# Interface edits in a minibinder against an Archangium Ig-like protein

## The starting interface

The starting design is a 68-residue minibinder with an N-terminal loop and three helices, modelled against a bacterial Ig-like domain-containing protein from Archangium.

Starting design: QNQKFSWAAFSNKARKMIKEIIKLFPKMSYEDKESFLEDLSIIQNMSDKEQEIKLKALLLEYKAKYGQ

Target sequence: MLWLTACGVPLVGEADLKTDQQTYAPGSKVKLLLRNDSLQLLGYNLCMSSLQRDEGGTWTVVPPPGRQLCAAIQYNIWPGESGESLRPLPETLPEGTYRYVTNVDWNGEHQEVASNAFSVAHAE

Computed backbone of the complex, before any changes:
Amino acid sequence: MLWLTACGVPLVGEADLKTDQQTYAPGSKVKLLLRNDSLQLLGYNLCMSSLQRDEGGTWTVVPPPGRQLCAAIQYNIWPGESGESLRPLPETLPEGTYRYVTNVDWNGEHQEVASNAFSVAHAE
Amino acid sequence: QNQKFSWAAFSNKARKMIKEIIKLFPKMSYEDKESFLEDLSIIQNMSDKEQEIKLKALLLEYKAKYGQ
Repeated sequence: MLWLTACGVPLVGEADLKTDQQTYAPGSKVKLLLRNDSLQLLGYNLCMSSLQRDEGGTWTVVPPPGRQLCAAIQYNIWPGESGESLRPLPETLPEGTYRYVTNVDWNGEHQEVASNAFSVAHAE
Repeated sequence: QNQKFSWAAFSNKARKMIKEIIKLFPKMSYEDKESFLEDLSIIQNMSDKEQEIKLKALLLEYKAKYGQ
């Protein structure tokens, strides 16, 4: 009782965001897979995810090449289910290490979830 | 660790029953899935023994309604 924190914030890391490949060419499409490992309905919109580049141990946002139009809705994933989305990479994207970051919502509590890192490299 | 809707709030036996109910989700109605998650928000605050009793009853109910 005294030391039990019985309420509040969902555990960080009970959502899993992954890419379908570990390496991509510039201009190719990345499939993002978001799995709900929590016990709550998970709200998301992967259109709103942010591409980031690893620059010497710091993640820097890669701005889209214009305003990306996203539907102003929240999609939901039940526990044990997954959502997915295709995200095109810019055609002029420099080689490097990247990730996606998205916000998820558990009953009004927003958290960031980052994907695995992946490489962008010139394909042979 | 003891956050609302967290796996940590449930005993190992309770977690197994929750996972069995989640396996039924593709067949369950929206309303029943919603009701189950509401039930979990209440059950998580119960003792381990009471959790197991409540979840066993729910598992039997959902298996009878949507089962196998």

All structures and binding outcomes here are computed predictions, with no experiment behind them.

The binder rests on two patches of target loops. In its N-terminal loop, F5, W7 and F10 gather around target L39, S6 lies against target L11, and W7 donates a hydrogen bond to the backbone of target D37. I22 and F25 of helix 1, with Y30, K33 and L37 of helix 2, cover target W78 and P79. Each mutant is made from, and compared with, the best design so far, called the template.

## The N-terminal loop and the helical face

The first edit, Q3V, replaces a binder loop glutamine that has no lasting contact with the target. The mutant is predicted to be no different from the template in binding. V3 only grazes target Q40 and N107, probably burying too little surface to matter, and the edit is not kept.

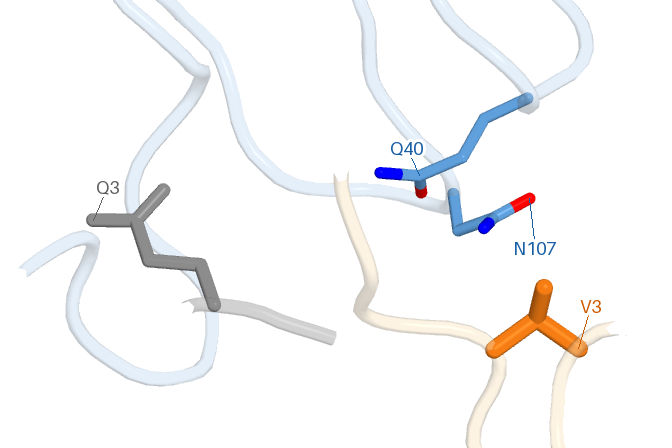
Binder edit Q3V near target Q40 and N107, with the old side chain in gray, the new one in orange and target residues in blue. These views use one predicted model apiece and draw its polar contacts as dashes; the discussion ignores those that don't recur across predictions.

K33R exchanges one positive side chain for another in helix 2, where the lysine lies against target W78. In the model, this mutant binds about as tightly as the template. R33 rests on the same tryptophan and adds no partner, so the two residues appear to do the same job here. The template keeps K33.

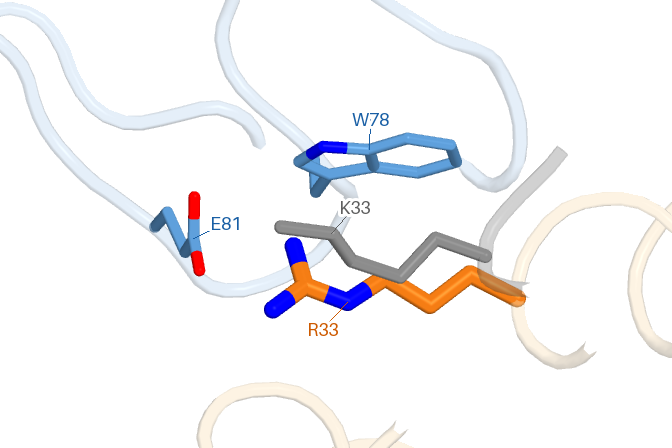
Binder edit K33R with target W78 and E81.

S6V and L40H together alter a loop serine that contacts target L11 and a helix 2 leucine that brushes target L39. The modelled complex appears less stable than with the template, and the binder cannot be placed reliably. A branched valine may crowd the loop, or histidine may suit the nonpolar neighbor poorly, but the pair does not separate these effects. Both edits are dropped.

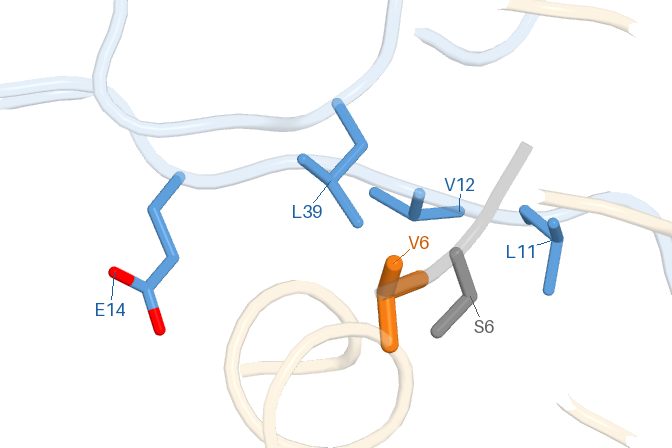
Binder edit S6V with target L11, V12, E14 and L39.

W7L replaces the tryptophan that lies on target L39 and hydrogen-bonds to the backbone of target D37. This mutant is predicted to be a weaker binder than the template, and it yields no dependable bound structure. Leucine is hydrophobic but lacks both the broad ring and the NH donor of the indole, either of which may be needed here. W7 stays.

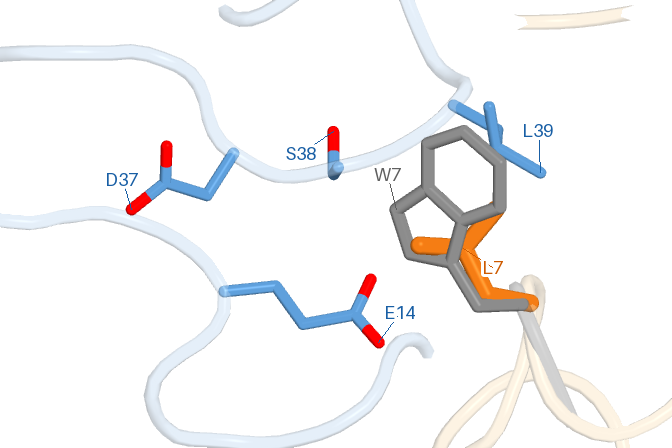
Binder edit W7L, overlaid on the template's pose, with target E14, D37, S38 and L39.

The next mutant combines Q1I, at a terminus with no regular target contact, and F25Q, at a helix 1 ring that covers target W78 and P79. It is computed to bind less tightly than the template and is set aside. Its position on the target is uncertain. Trading an aromatic contact for a polar amide is the likelier cause, although neither edit is tested alone.

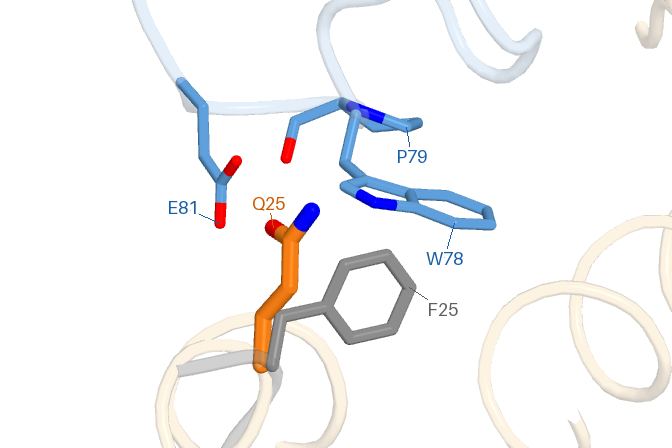
Binder edit F25Q, overlaid on the template's pose, with target W78, P79 and E81.

Q1N shortens the same terminal residue, and its companion K4L replaces a lysine that lightly touches target G8 and Q40. With both edits, the predicted complex appears more stable, and this mutant becomes the template. N1 still has no lasting partner, while L4 makes light contact with target L11, Q40 and E109, and the backbone of binder F5 gains a hydrogen bond to target Q40. Leucine plausibly helps the loop settle against the surface, but a contribution from Q1N cannot be excluded.

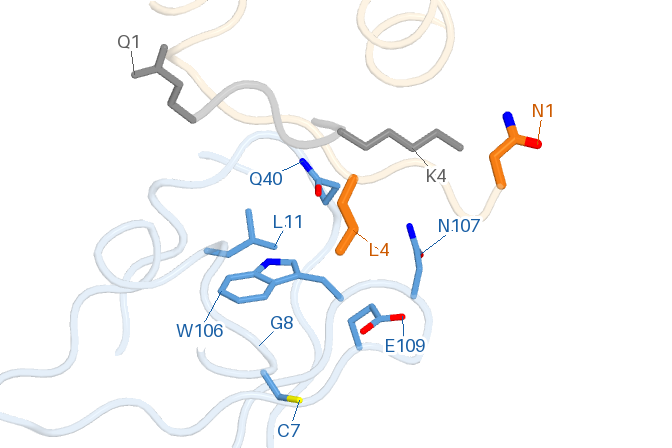
Binder edits K4L and Q1N, with target residues including L11, Q40, W106, N107 and E109.

## The helices at target W78 and P79

K33I and L37E change two helix 2 residues, the first lying on target W78 and the second on both W78 and P79. The mutant is predicted to be a far weaker binder than the template, with no trustworthy placement on the target. Glutamate at 37 would put a charge against two largely nonpolar rings, where shedding water is costly. The loss of lysine may also contribute, and neither edit is retained.

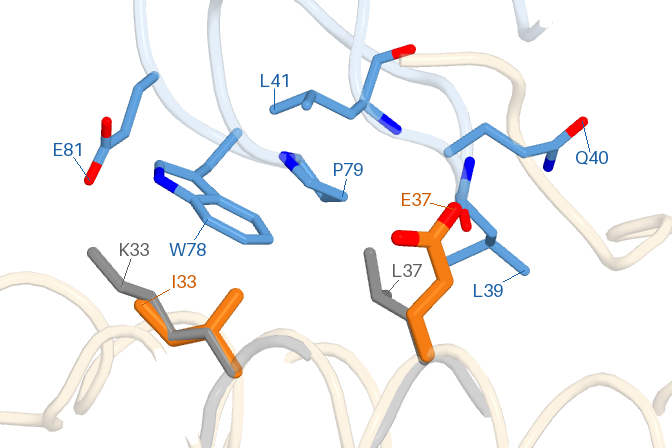
Binder edits L37E and K33I, overlaid on the template's pose, with target residues including L39, W78, P79 and E81.

K33R is now made in the template carrying N1 and L4, where the lysine still rests on target W78. The mutant is predicted to bind more tightly, and R33 is carried forward. Arginine keeps the tryptophan contact and forms a salt bridge with target E81, while binder W7 gains packing and a backbone hydrogen bond with target E14. The same edit made no difference in the starting design, so the altered loop may allow a seating in which the long guanidinium-bearing side chain reaches the glutamate.

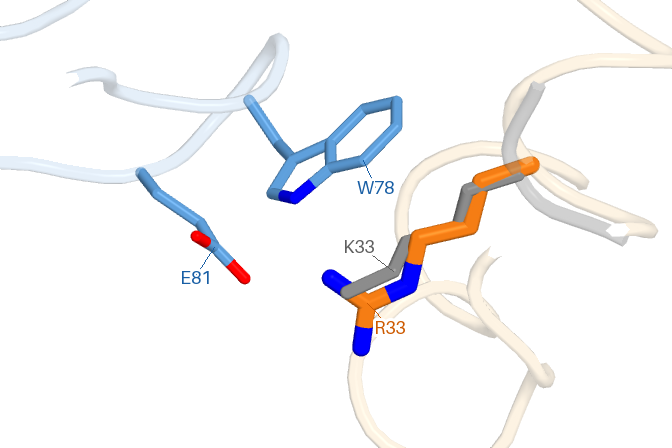
Binder edit K33R beside target W78 and E81.

I22Y puts a tyrosine in helix 1, where isoleucine sits against target P79. The computed complex appears far less stable than with the template. No reliable bound arrangement emerges, so the cause can only be inferred: the long, rigid phenol may not fit the space beside the proline. I22 is kept.

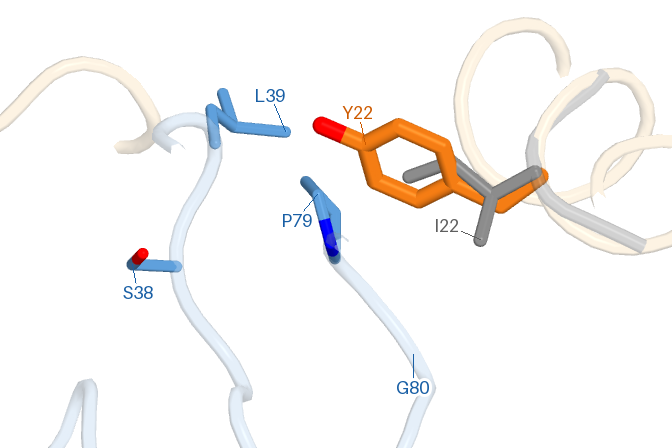
Binder edit I22Y, overlaid on the template's pose, with target S38, L39, P79 and G80.

## The loop at target L39 and Q40, and helix 1

S6A removes the hydroxyl from a serine that, in this template, skims target L11, E14 and L39. The mutant is a weaker predicted binder, and S6 stays. A6 keeps only a faint contact with L39, and neighboring binder W7 loses both its packing and its backbone hydrogen bond with target E14. Despite its light contacts, the serine may help hold the loop in a shape that presents W7 to the target.

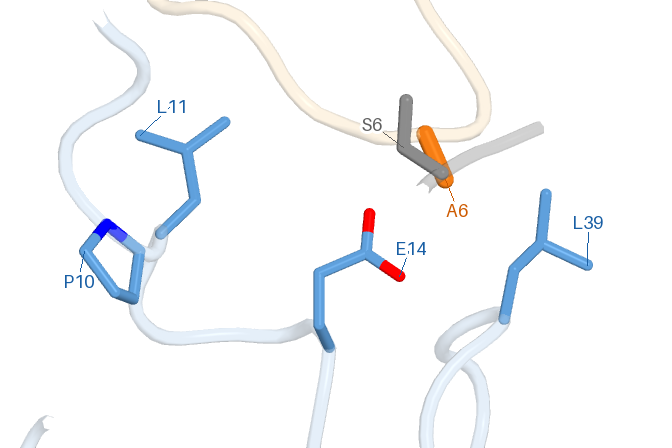
Binder edit S6A with target P10, L11, E14 and L39.

F5I replaces a phenylalanine that leans on target L39 and bonds through its backbone to target Q40. The mutant is predicted to bind far more tightly and becomes the template. I5 makes the same two interactions, so the contacts alone do not explain the gain. One possibility is that a compact, beta-branched side chain fits L39 more easily and favors a backbone shape suited to the hydrogen bond.

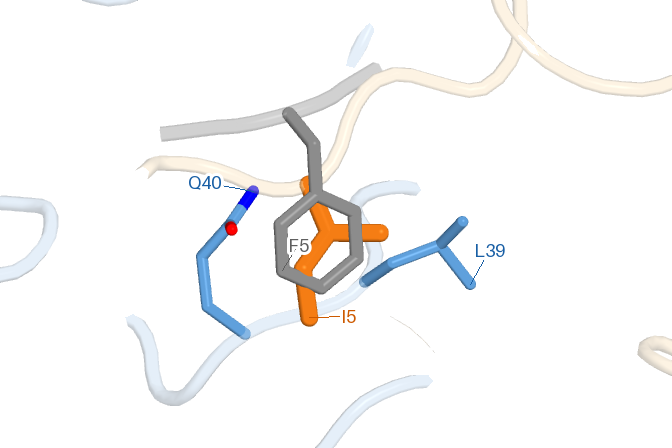
Binder edit F5I with target L39 and Q40.

Q3G removes a loop side chain with no consistent target contact, while F25Y adds a hydroxyl to the ring lying on target W78 and P79. Carrying both, the modelled complex appears less stable than with the template, and the pair is dropped. G3 remains free of the target, Y25 keeps both partners, and binder L37 gains contact with target Q40, none of which accounts for the decline. Glycine may loosen the loop, or the hydroxyl may be awkward to bury.

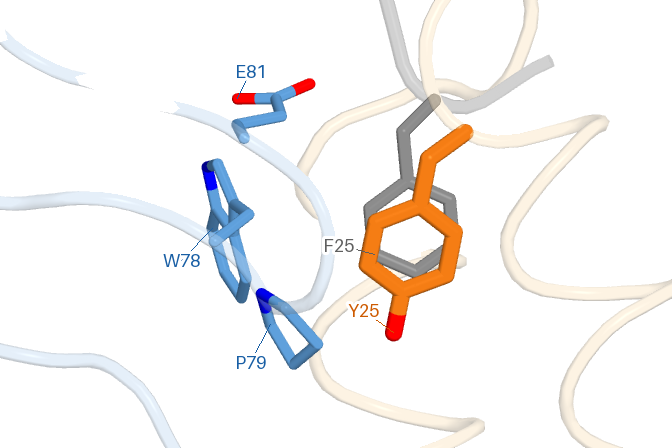
Binder edit F25Y with target W78, P79 and E81.

I5V trims one carbon from the isoleucine that contacts target L39 and makes the backbone bond to target Q40. Predicted binding is essentially unchanged, so the template retains I5. V5 preserves both interactions, and binder L37 picks up contact with Q40. This suggests that the branched aliphatic shape matters more than the extra carbon.

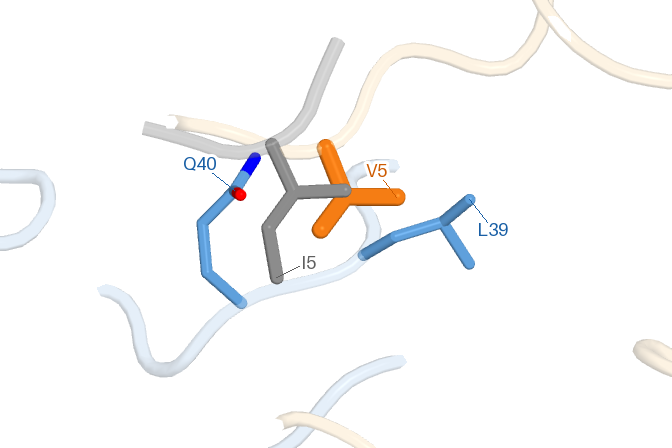
Binder edit I5V with target L39 and Q40.

I5Y places a phenol at the same site, where isoleucine engages target L39 and Q40. This mutant is computed to bind far less tightly than the template and is not kept. Y5 lies against both residues, but the backbone hydrogen bond to Q40 is gone, and binder L4 loses contact with target L11. The bulky ring probably displaces the loop, consistent with both aromatic residues ranking below isoleucine and valine here.

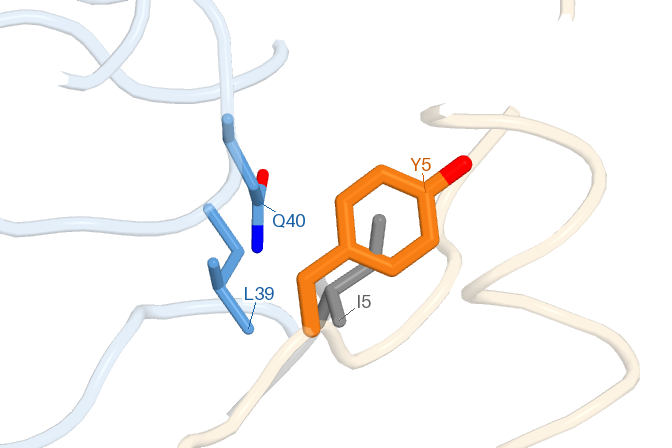
Binder edit I5Y with target L39 and Q40.

## Helices 2 and 3 and loop position 6

Y30F removes the hydroxyl from a helix 2 tyrosine that rests on target W78. The predicted complex appears as stable as with the template, which keeps Y30. F30 maintains the tryptophan contact, suggesting that the ring supplies the interaction and the hydroxyl adds little.

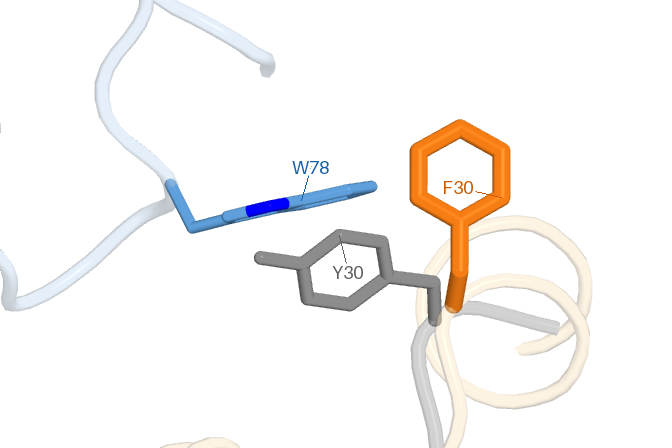
Binder edit Y30F with target W78.

S6E and R33M replace the serine that grazes target L11, E14 and L39 and the arginine that lies on target W78 and pairs with E81. The mutant is predicted to be a far weaker binder, and its bound position is unresolved. Methionine cannot form the salt bridge, and glutamate at 6 may be repelled by target E14. Either could contribute, and both edits are discarded.

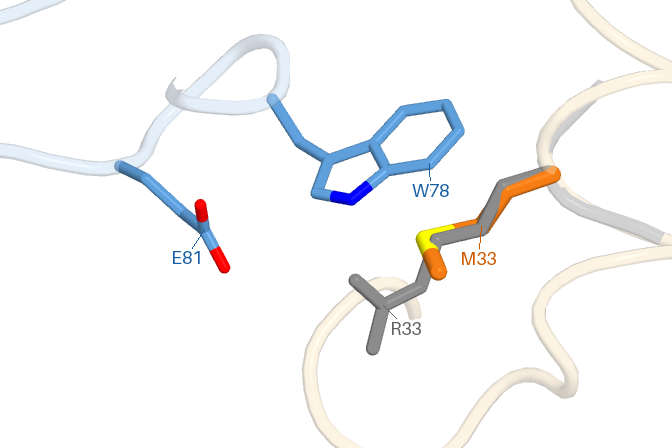
Binder edit R33M, overlaid on the template's pose, with target W78 and E81.

A64E introduces a charge in helix 3, at an alanine with no sustained target contact. The mutant is expected to bind about as tightly as the template, which is left unchanged. E64 also stays clear of the target, and its charge is probably accommodated by solvent.

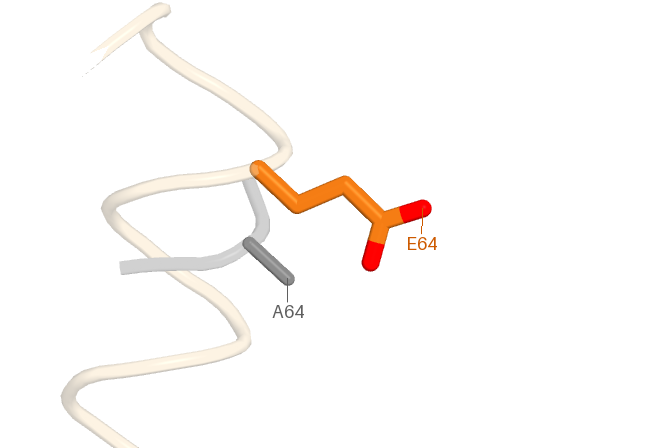
Binder edit A64E, with no target residue close enough to be drawn.

S6M and L37F enlarge the serine that lightly touches target L11, E14 and L39 and the leucine seated on target W78 and P79. The modelled complex appears far less stable than with the template, and neither edit is adopted. M6 presses against L11, and F37 reaches L39 as well as W78 and P79. Elsewhere, however, binder F25 loses target P79, binder Y30 loses target W78, and binder L40 loses target L39. One or both larger side chains seem to gain local contact by propping the rest of the interface open.

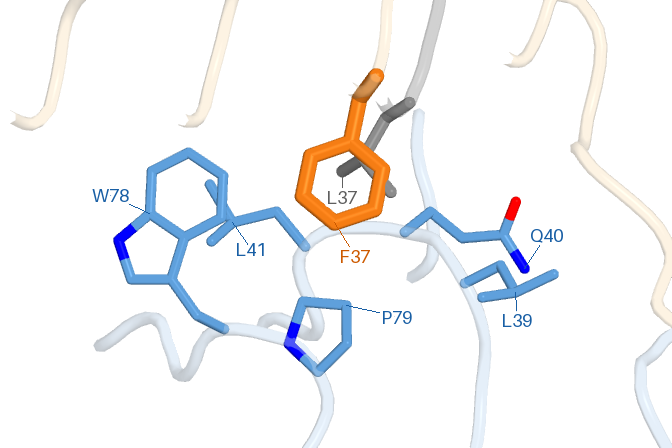
Binder edit L37F with target L39, Q40, L41, W78 and P79.

## The whole interface

The best design of the series carries Q1N, K4L, F5I and K33R. It is predicted to bind far better than the starting design, and its interface is modelled with confidence.

Final design: NNQLISWAAFSNKARKMIKEIIKLFPKMSYEDRESFLEDLSIIQNMSDKEQEIKLKALLLEYKAKYGQ

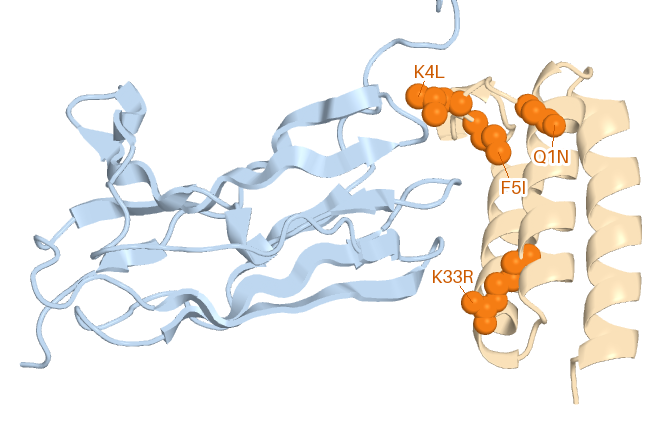
The final complex, with the target in pale blue, the binder in pale orange and the side chains that differ from the start as orange spheres.

Around target L39 and Q40, the predictions favor a closely fitted loop that combines hydrophobic packing with backbone hydrogen bonds. Binder position 5 does best with isoleucine or valine. Position 7 favors tryptophan, which lies on target L39 and E14 and bonds to D37 and E14, and position 6 favors serine over alanine. Leucine at 4, introduced only alongside Q1N, contacts target L11, Q40, W106, N107 and E109 in the final model. Binder F10 and L40 complete the cover of L39, although neither is varied alone.

Around target W78 and P79, the predictions favor a mostly nonpolar helical face made of binder I22, F25, L37 and either tyrosine or phenylalanine at 30, with E34 also resting on W78. Arginine at 33 adds a salt bridge to target E81, a benefit seen only once N1 and L4 are present.

The clearest things to avoid are aromatic rings at binder position 5, tyrosine at 22, leucine at 7 and alanine at 6. Paired edits also argue, less directly, against larger residues at 6, added polarity at 25, and charge or extra bulk at 37. On both patches, the predictions favor side chains that fit their own site while leaving their neighbors' contacts intact.